Target, the YHS domain-containing (seleno)protein from Aestuariivivens sediminis: MKLVNFLFVLLSIPALCQTLDYNSKKGLAVEGYDVVSYFNNEPKKGLKKFAIHVDNITYLFSSKENLISFRDNPEKYMPQYGGYCAYAVALKGKKVSIDPKTYKIIHDKLYLFYKGWGANTLDLWNEENEEIVLNKGDKNWHIIQFKK

Starting nanobody, numbered sequentially along its chain: QVQLQESGGGLVQAGGSLRLSCAASGRTLSRYAVGWFRQAPGKEREFVAAISPTGDETKYVDSVKGRFTISRDNSKNTVYLEMNSLKPEDTAVYYCGATVFVDPDRDIEDLVDYWGQGTQVTVSS

Folding the sequences together gives this model.
Amino acid sequence: MKLVNFLFVLLSIPALCQTLDYNSKKGLAVEGYDVVSYFNNEPKKGLKKFAIHVDNITYLFSSKENLISFRDNPEKYMPQYGGYCAYAVALKGKKVSIDPKTYKIIHDKLYLFYKGWGANTLDLWNEENEEIVLNKGDKNWHIIQFKK
Amino acid sequence: QVQLQESGGGLVQAGGSLRLSCAASGRTLSRYAVGWFRQAPGKEREFVAAISPTGDETKYVDSVKGRFTISRDNSKNTVYLEMNSLKPEDTAVYYCGATVFVDPDRDIEDLVDYWGQGTQVTVSS
């Protein structure tokens, strides 16, 4: 009885083995950028004194006001697709790191993008039909959203 | 879709030289980083060299540094691997692979979107 419940929790643990995956570096979301600040089109580095911890990931904020805004409505401000590159999720079904300064606000949600080695995936994203790639990204994220 | 075709492989004596080409059809390569990989018989495929989309950044595995040079000509939609001072241990099938991502936290091979079919390089002693 108890072992079956434990095994059901562990083996049917698509829920226990299915913890949501979030992109982080050294435990910081978005390399320490204030996720609220993107919605003012002025992304800023957060301060250690303004921190919220979610699932072993630290979100830093540039002001007390922004910390409170995130605390009160985290789903508004959290980057879509776990903070992974939106182009990679939508077009490739893959989790790729991002450049914190390469972003887009679409339908009041934050999307982040890879930029490096002369490639800018926000530029590539903007060459696609945005609603089509958003639908692909939403579908693909549903499939890959959990930690392996 | 990008379709890649390698060429320029063959048989060469140790100390000799070869130039591999990776030509693309379909979409242009100009937005892709391109890597060369090789697989010797009975071994896993390994990274050899990579070049950024604009050609201004390159990477090499240590065993080929100073001997191999990766370059690109985006007007010809082609990436090259010049291989000098070839050794028997360079014998392998050489593949090119294209990706828009070079993620320092992941192997480049995991991010390759389009692979060529490979070209054989054989270096005799």
């Amino acid at each position: 009885m108890k072992l079956v419940n434990f095994l059901f929790v562990l083996l049917s643990i698509p829920a226990l083995c299915q913890t949501l995956d979030y992109n982080s570096k050294k435990g910081l979301a978005v390399e320490g950028y204030d996720v609220v600040s993107y919605f003012n089109n002025e992304p800023k580095k957060g301060l250690k004194k303004f921190a919220i911890h979610v699932d072993n990931i630290t979100y830093l904020f540039s002001s007390k006001e922004n910390l409170i805004s995130f605390r009160d409505n985290p789903e508004k401000y959290m980057p879509q697709y776990g903070g992974y590159c939106a182009y990679a999720v939508a077009l490739k079904g893959k989790k790729v790191s991002i450049d914190p300064k390469t972003y887009k606000i679409i339908h009041d949600k934050l999307y982040l993008f890879y930029k490096g080695w002369g490639a800018n995936t926000l530029d590539l994203w903007n060459e696609e039909n945005e609603e089509i790639v958003l639908n692909k990204g939403d579908k693909n994220w549903h499939i890959i959203q959990f930690k392996k | 879709q990008v379709q890649l075709q390698e060429s320029g492989g063959g048989l060469v004596q140790a100390g000799g030289s070869l130039r591999l080409s990776c030509a693309a059809s379909g979409r242009t390569l100009s937005r892709y980083a391109v890597g060369w990989f090789r697989q010797a018989p009975g071994k896993e495929r390994e990274f050899v060299a990579a070049i950024s989309p604009t050609g201004d950044e390159t990477k090499y595995v240590d065993s080929v540094k100073g001997r191999f040079t990766i370059s690109r000509d985006n007007s010809k939609n082609t990436v090259y691997l010049e291989m000098n001072s070839l050794k028997p241990e360079d014998t392998a099938v050489y593949y090119c692979g294209a990706t828009v991502f070079v993620d320092p936290d992941r192997d480049i091979e995991d991010l390759v979107d389009y692979w060529g079919q490979g070209t054989q390089v054989t270096v005799s002693s």

All structures here are computational predictions, and every outcome is calculated from the modelled interface rather than measured.

## Trial 1: CDR2 and CDR3

Ala50→Tyr/Asp105→Tyr/Arg106→Val has a negative predicted effect, and the starting design remains the incumbent, the best so far. In it, CDR2's Ala50 packs against target Trp117. In CDR3, Arg106 hydrogen-bonds to the backbone of target Lys95, while Asp105 has no steady partner. The variant cannot be placed confidently on the target. Tyrosine may crowd the space alanine occupies, but the three changes cannot be separated.

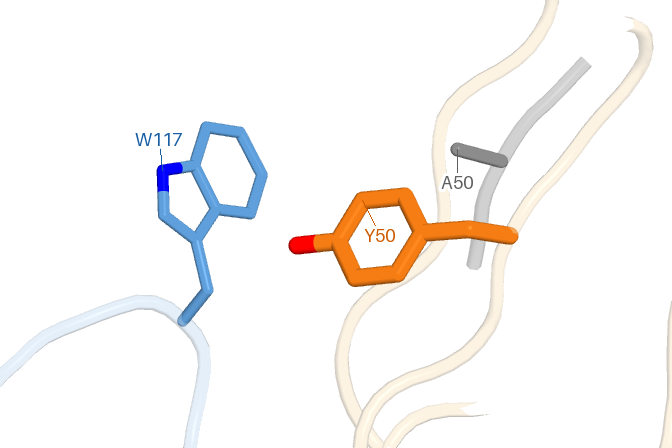
Ala50→Tyr beside target Trp117, with the old side chain in gray, the new one in orange and target residues in blue. Here and below, any dashes link polar atoms that lie close in one sampled model; the discussion ignores those that don't recur across predictions.

## Trial 2: Along CDR2

For Ile51→Leu/Ser52→Ile/Thr58→Arg, the predicted effect is negative. Ser52 lies against target Trp117 in the incumbent, whereas Ile51 and Thr58 only graze it. No reliable model of the new complex emerges. A branched isoleucine may be too bulky for the serine's place, though that is an inference from the old contacts alone.

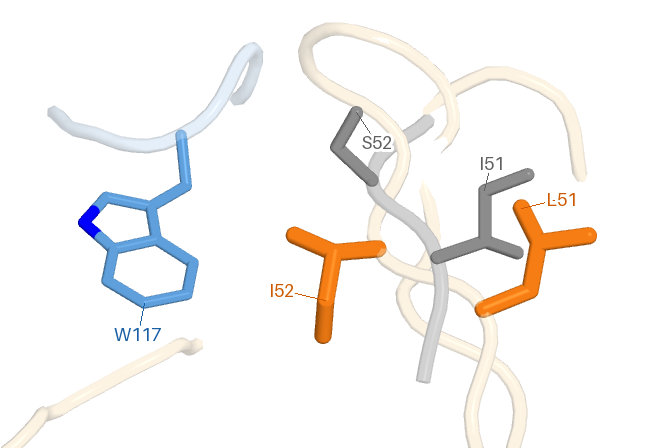
Ser52→Ile and Ile51→Leu near target Trp117.

## Trial 3: Positions 51 and 113

The predicted effect of Ile51→Lys/Asp113→Gln is negative. The first change puts a charge at a hydrophobic position that scarcely reaches target Trp117. The second removes the CDR3 charge that forms a salt bridge with target Lys92. The variant's placement is uncertain, so the contacts cannot show which change matters.

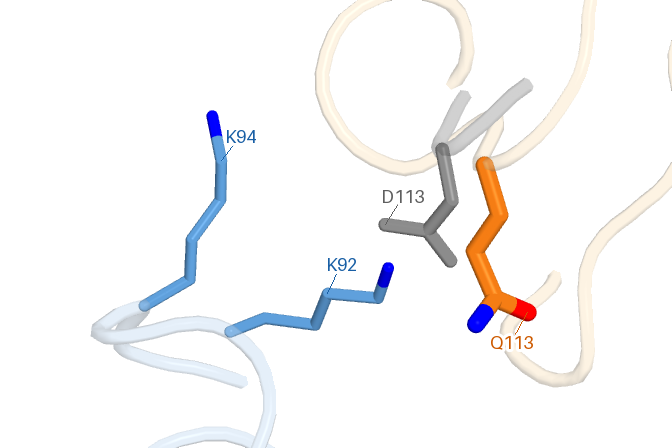
Asp113→Gln with target Lys92 and Lys94.

## Trial 4: Positions 53 and 102

Pro53→Leu/Val102→Phe gives a positive predicted effect and becomes the incumbent. In CDR2, Pro53 only brushes target Trp117 and Ala119, whereas leucine packs onto target Gly118 and Ala119. In CDR3, Phe102 keeps valine's backbone hydrogen bond to target Tyr114 and its contact with Trp117, now through an aromatic ring.

Elsewhere, binder Asp110 gains a salt bridge to target Lys94. Binder Arg31 loses its packing on target Leu124, and binder Glu57 its hydrogen bond to Trp117. Fuller nonpolar coverage of this target loop plausibly outweighs those losses, though neither change can be credited alone.

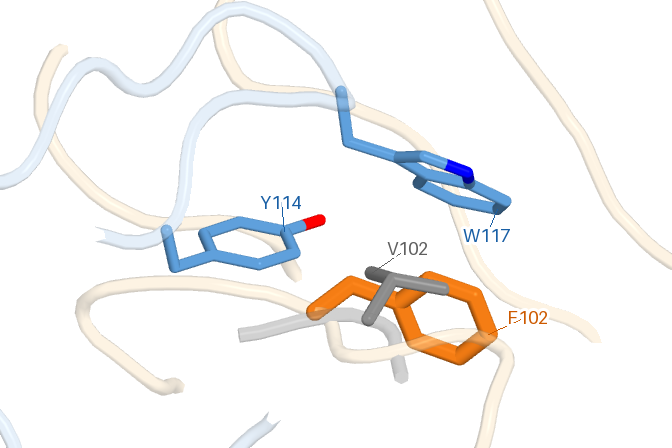
Val102→Phe next to target Tyr114 and Trp117.

## Trial 5: Two tryptophans

With Ala50→Trp/Phe102→Trp, the predicted effect is strongly negative. Both of the incumbent's residues already touch target Trp117, and Phe102 also makes the backbone bond to target Tyr114. The prediction finds no dependable arrangement for the variant. Two added indole rings may be more than the space around Trp117 can hold.

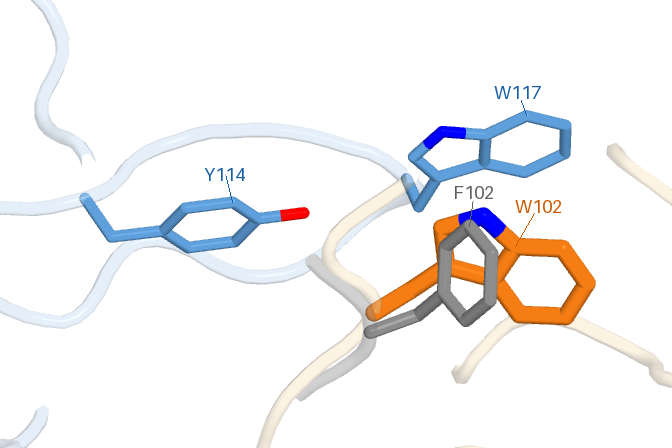
Phe102→Trp with target Tyr114 and Trp117.

## Trial 6: Two hydroxyl groups

Ala50→Ser/Leu111→Thr also has a strongly negative predicted effect. Ala50 offers target Trp117 a methyl group, and CDR3's Leu111 makes a backbone hydrogen bond with target Lys92. Both replacements are more polar, and the resulting complex is too uncertain to read. Serine is small, so crowding alone cannot explain every setback involving position 50. Lost nonpolar character at either site may matter here.

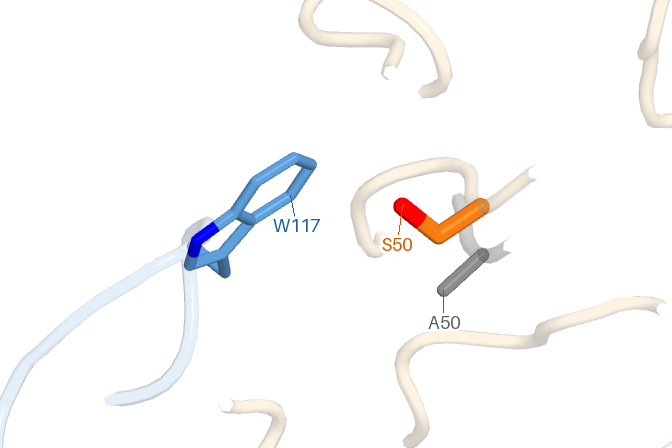
Ala50→Ser beside target Trp117.

## Trial 7: Positions 59 and 101

The predicted effect is negative for Lys59→Val/Phe101→Ser. Valine preserves the CDR2 lysine's packing on target Trp117. In CDR3, Phe101 sits among target Tyr87, Ala88, Lys92, Val96, Tyr114 and Thr121, while serine keeps only the Tyr114 packing and forms a hydrogen bond to Lys92. The likely cost is emptying a largely nonpolar pocket, for which one polar bond seems poor compensation.

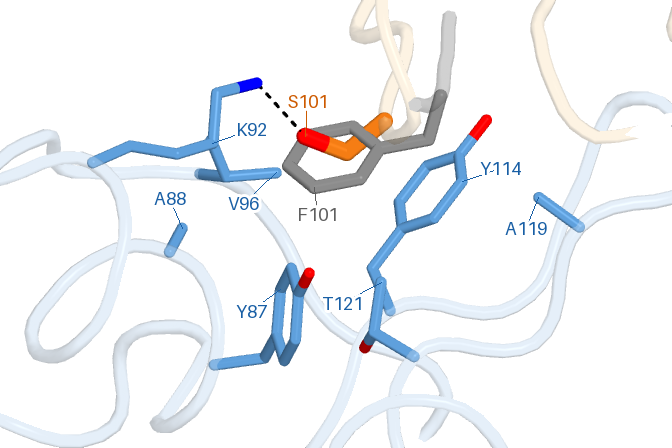
Phe101→Ser among target Tyr87, Ala88, Lys92, Val96, Tyr114, Ala119 and Thr121.

## Trial 8: Positions 51 and 101

Ile51→Ser/Phe101→Tyr is negative in its predicted effect, and its position on the target is unresolved. Tyrosine retains the ring that fills the pocket by target Tyr87, Val96 and Tyr114, but adds a hydroxyl that may lack room or a partner. Ile51 hardly contacts the target, yet shrinking it could unsettle CDR2 from within. Either explanation is possible.

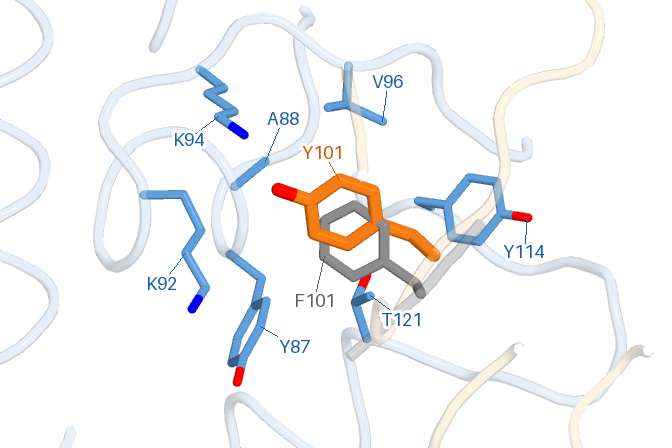
Phe101→Tyr surrounded by target Tyr87, Ala88, Lys92, Lys94, Val96, Tyr114 and Thr121.

## Trial 9: One carbon more at two sites

Ser52→Thr/Asp105→Glu produces a negative predicted effect. Threonine adds a methyl where serine meets target Trp117. Glutamate lengthens a side chain that, in this incumbent, forms a salt bridge with target Lys25. Both changes are conservative, yet no trustworthy binding geometry results. A tight fit at position 52 would be consistent with trial 2, but remains unproven.

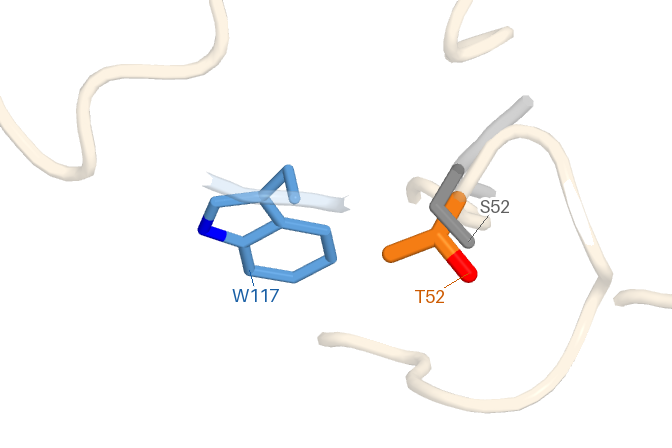
Ser52→Thr beside target Trp117.

## Trial 10: The phenylalanine pair

For Phe101→Arg/Phe102→Leu, the predicted effect is strongly negative. The incumbent's adjacent rings engage both the target pocket around Val96 and target Trp117. Arginine brings a charge to that pocket, near target Lys92, and leucine gives up an aromatic face. The new contacts cannot be established, but as with serine and tyrosine, the pocket may suit a plain hydrophobic ring better.

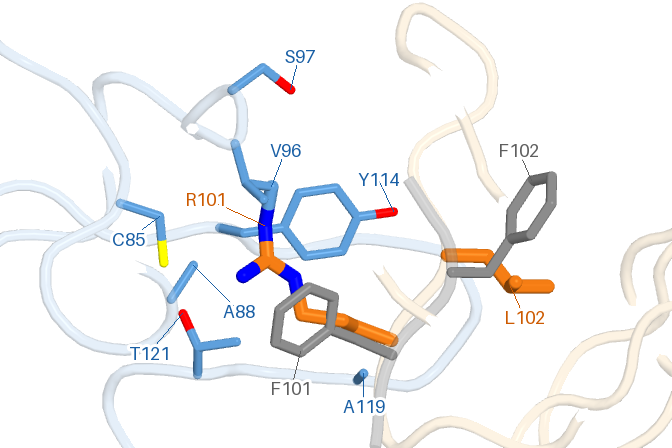
Phe101→Arg and Phe102→Leu with target Cys85, Ala88, Val96, Ser97, Tyr114, Ala119 and Thr121.

## Trial 11: Two acidic residues

Glu57→Gln/Asp110→Trp has an essentially neutral predicted effect, so the incumbent stays. Glutamine packs on target Trp117 just as glutamate does. In CDR3, tryptophan exchanges Asp110's salt bridge with target Lys94 for packing against the same lysine. Neither negative charge appears essential, although opposing effects could be cancelling.

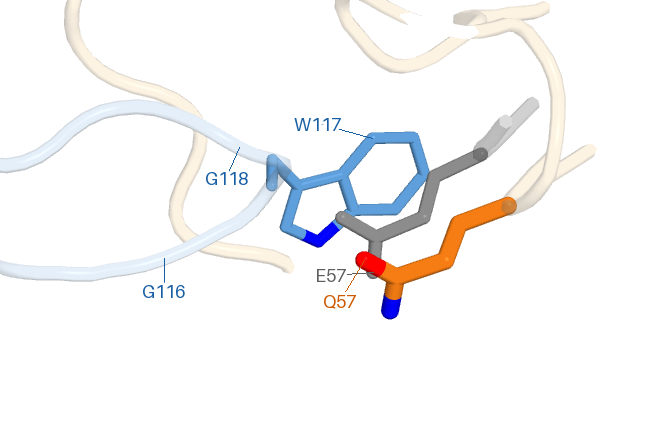
Glu57→Gln near target Gly116, Trp117 and Gly118.

## Trial 12: CDR1 and CDR3

The predicted effect of Ala33→Ile/Asp113→Gly is strongly positive, and this variant is the new incumbent. CDR1's Ala33, which touched target Trp117 at the start, has no steady contact going into this trial. Isoleucine reaches both Trp117 and target Ala119. Glycine gives up the salt bridge to target Lys92 and only skims that residue, and binder Asp103 loses its hydrogen bond to target Ser97.

Filling a nonpolar gap beside Trp117 is a plausible source of the gain, though glycine could also let CDR3 settle differently. The Lys92 salt bridge is dispensable in this setting.

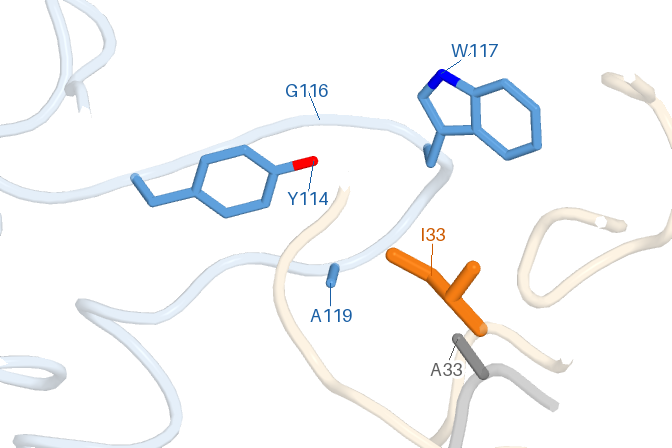
Ala33→Ile with target Tyr114, Gly116, Trp117 and Ala119.

## Trial 13: Positions 57 and 105

With Glu57→Lys/Asp105→Gly, the predicted effect is negligible and the incumbent is retained. Lysine packs on target Trp117 despite the charge reversal, suggesting that this contact relies on the side chain's hydrocarbon stretch. Position 105 now has no steady partner as either aspartate or glycine. Binder Asp110 loses its salt bridge to target Lys94 with no evident net cost.

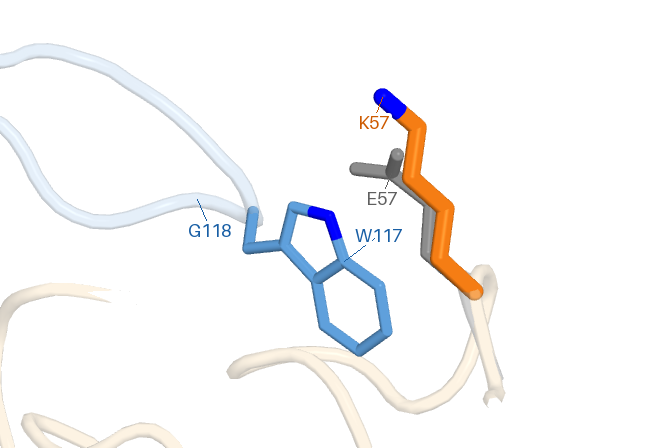
Glu57→Lys near target Trp117 and Gly118.

## Trial 14: Positions 57, 106 and 112

Glu57→Lys/Arg106→Val/Val112→Ile yields a positive predicted effect, and all three changes are carried forward. Lys57 again maintains the packing on target Trp117. Val106 drops arginine's hydrogen bond to the backbone of target Lys95 and hardly meets it. Ile112 makes a backbone hydrogen bond to target Lys92, where valine had no steady contact.

Nearby, binder Val100 gains packing on target Tyr87. Binder Asp103 packs on target Val96 and hydrogen-bonds to the backbone of target Ser97, while the salt bridge from binder Asp110 to target Lys94 disappears. Since Lys57 was part of a neutral pair in trial 13, a better-seated CDR3 is the likelier explanation, without singling out either change there.

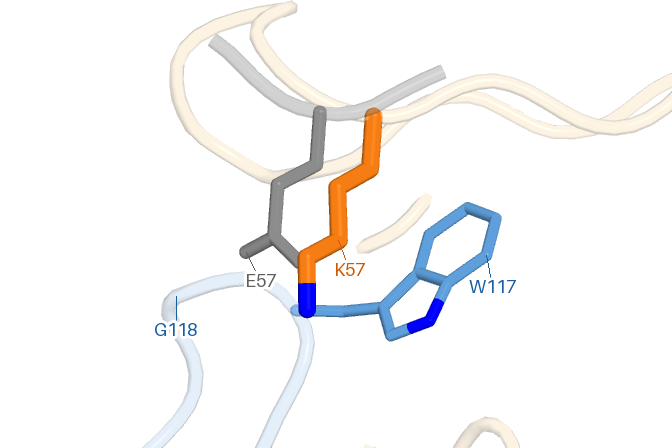
Glu57→Lys alongside target Trp117 and Gly118.

## Trial 15: Two amides in CDR2

Ser52→Asn/Lys57→Gln has a strongly negative predicted effect. Both new residues still pack on target Trp117, but binder Leu53 loses a backbone-to-backbone hydrogen bond with it, and binder Leu111 loses its packing on target Val96. Glutamine at 57 was tolerated in trial 11, so suspicion falls on Asn52, whose extra bulk may push the neighboring backbone away.

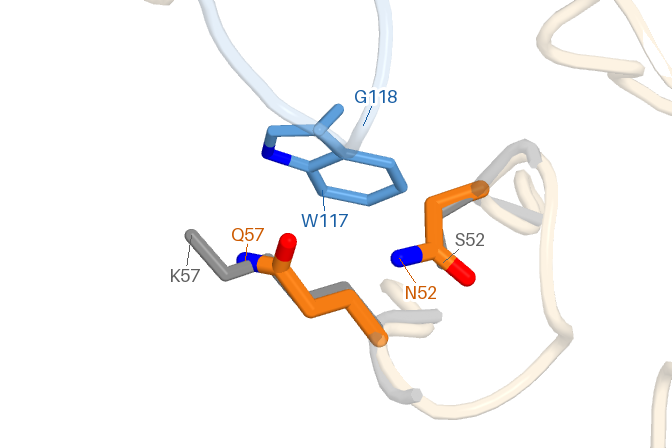
Lys57→Gln and Ser52→Asn near target Trp117 and Gly118.

## Trial 16: Two aromatic rings

For Ser52→Tyr/Leu111→Phe, the predicted effect is strongly negative, with no convincing model of the complex. Tyrosine is much larger than the serine adjoining target Trp117. Phenylalanine replaces a flexible leucine that rests on target Lys94 and Val96. Either ring could crowd its site, and every enlargement tried at position 52 has accompanied a setback.

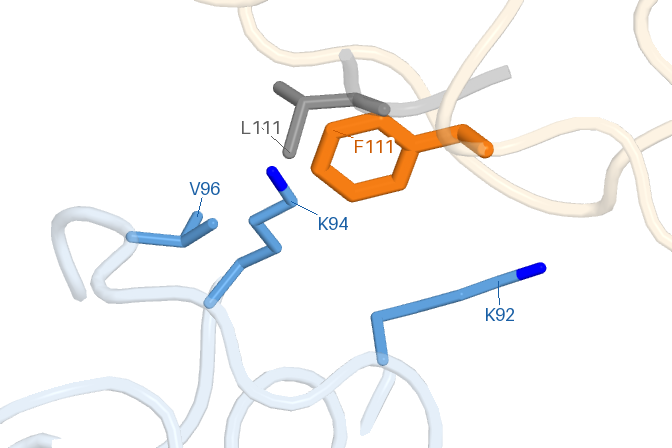
Leu111→Phe with target Lys92, Lys94 and Val96.

## What the predictions favor

The best design is the one from trial 14: QVQLQESGGGLVQAGGSLRLSCAASGRTLSRYIVGWFRQAPGKEREFVAAISLTGDKTKYVDSVKGRFTISRDNSKNTVYLEMNSLKPEDTAVYYCGATVFFDPDVDIEDLIGYWGQGTQVTVSS

It carries Ala33→Ile/Pro53→Leu/Glu57→Lys/Val102→Phe/Arg106→Val/Val112→Ile/Asp113→Gly. Its interface is confidently modelled, and its predicted improvement over the start is large.

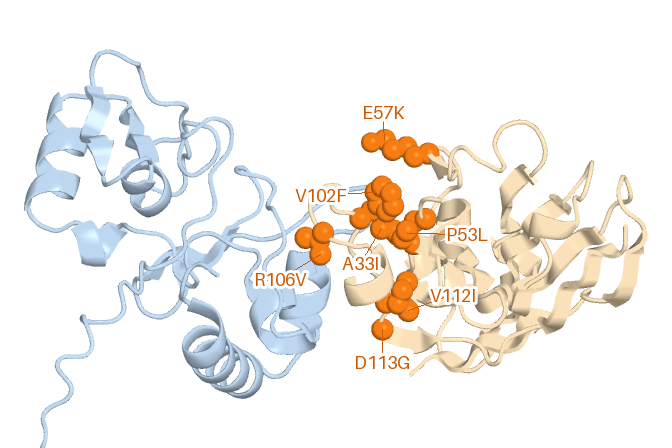
The whole final complex, with the target in pale blue, the binder in pale orange and side chains that differ from the start as orange spheres.

The predictions favor a close fit around target Trp117, built from all three CDRs. On the binder, that means hydrophobic Ile33 and Phe102, small Ala50 and Ser52, and Leu53 covering target Gly118 and Ala119 while its backbone bonds to Trp117. Lys57 and Lys59 complete the packing, and charge at 57 seems to matter little.

The other anchor is binder Phe101, an unsubstituted ring among target Tyr87, Ala88, Val96, Tyr114 and Thr121. Aliphatic side chains flank it: binder Val100 on target Tyr87 and Leu124, and binder Leu111 on target Lys94 and Val96. Hydrogen bonds run from the binder backbone at 102 and 112 to target Tyr114 and Lys92, and from binder Asp103 to target Ser97. Binder Arg31 keeps a salt bridge to target Glu127, while those to target Lys92 and Lys94 appear expendable.

The predictions disfavor enlarging Ser52, putting polar or charged groups at 101, enlarging Phe102, and replacing Ala50, Ile51 or Leu111. Each of these was tried only alongside other changes, often without a reliable structure, so they are cautions rather than isolated effects.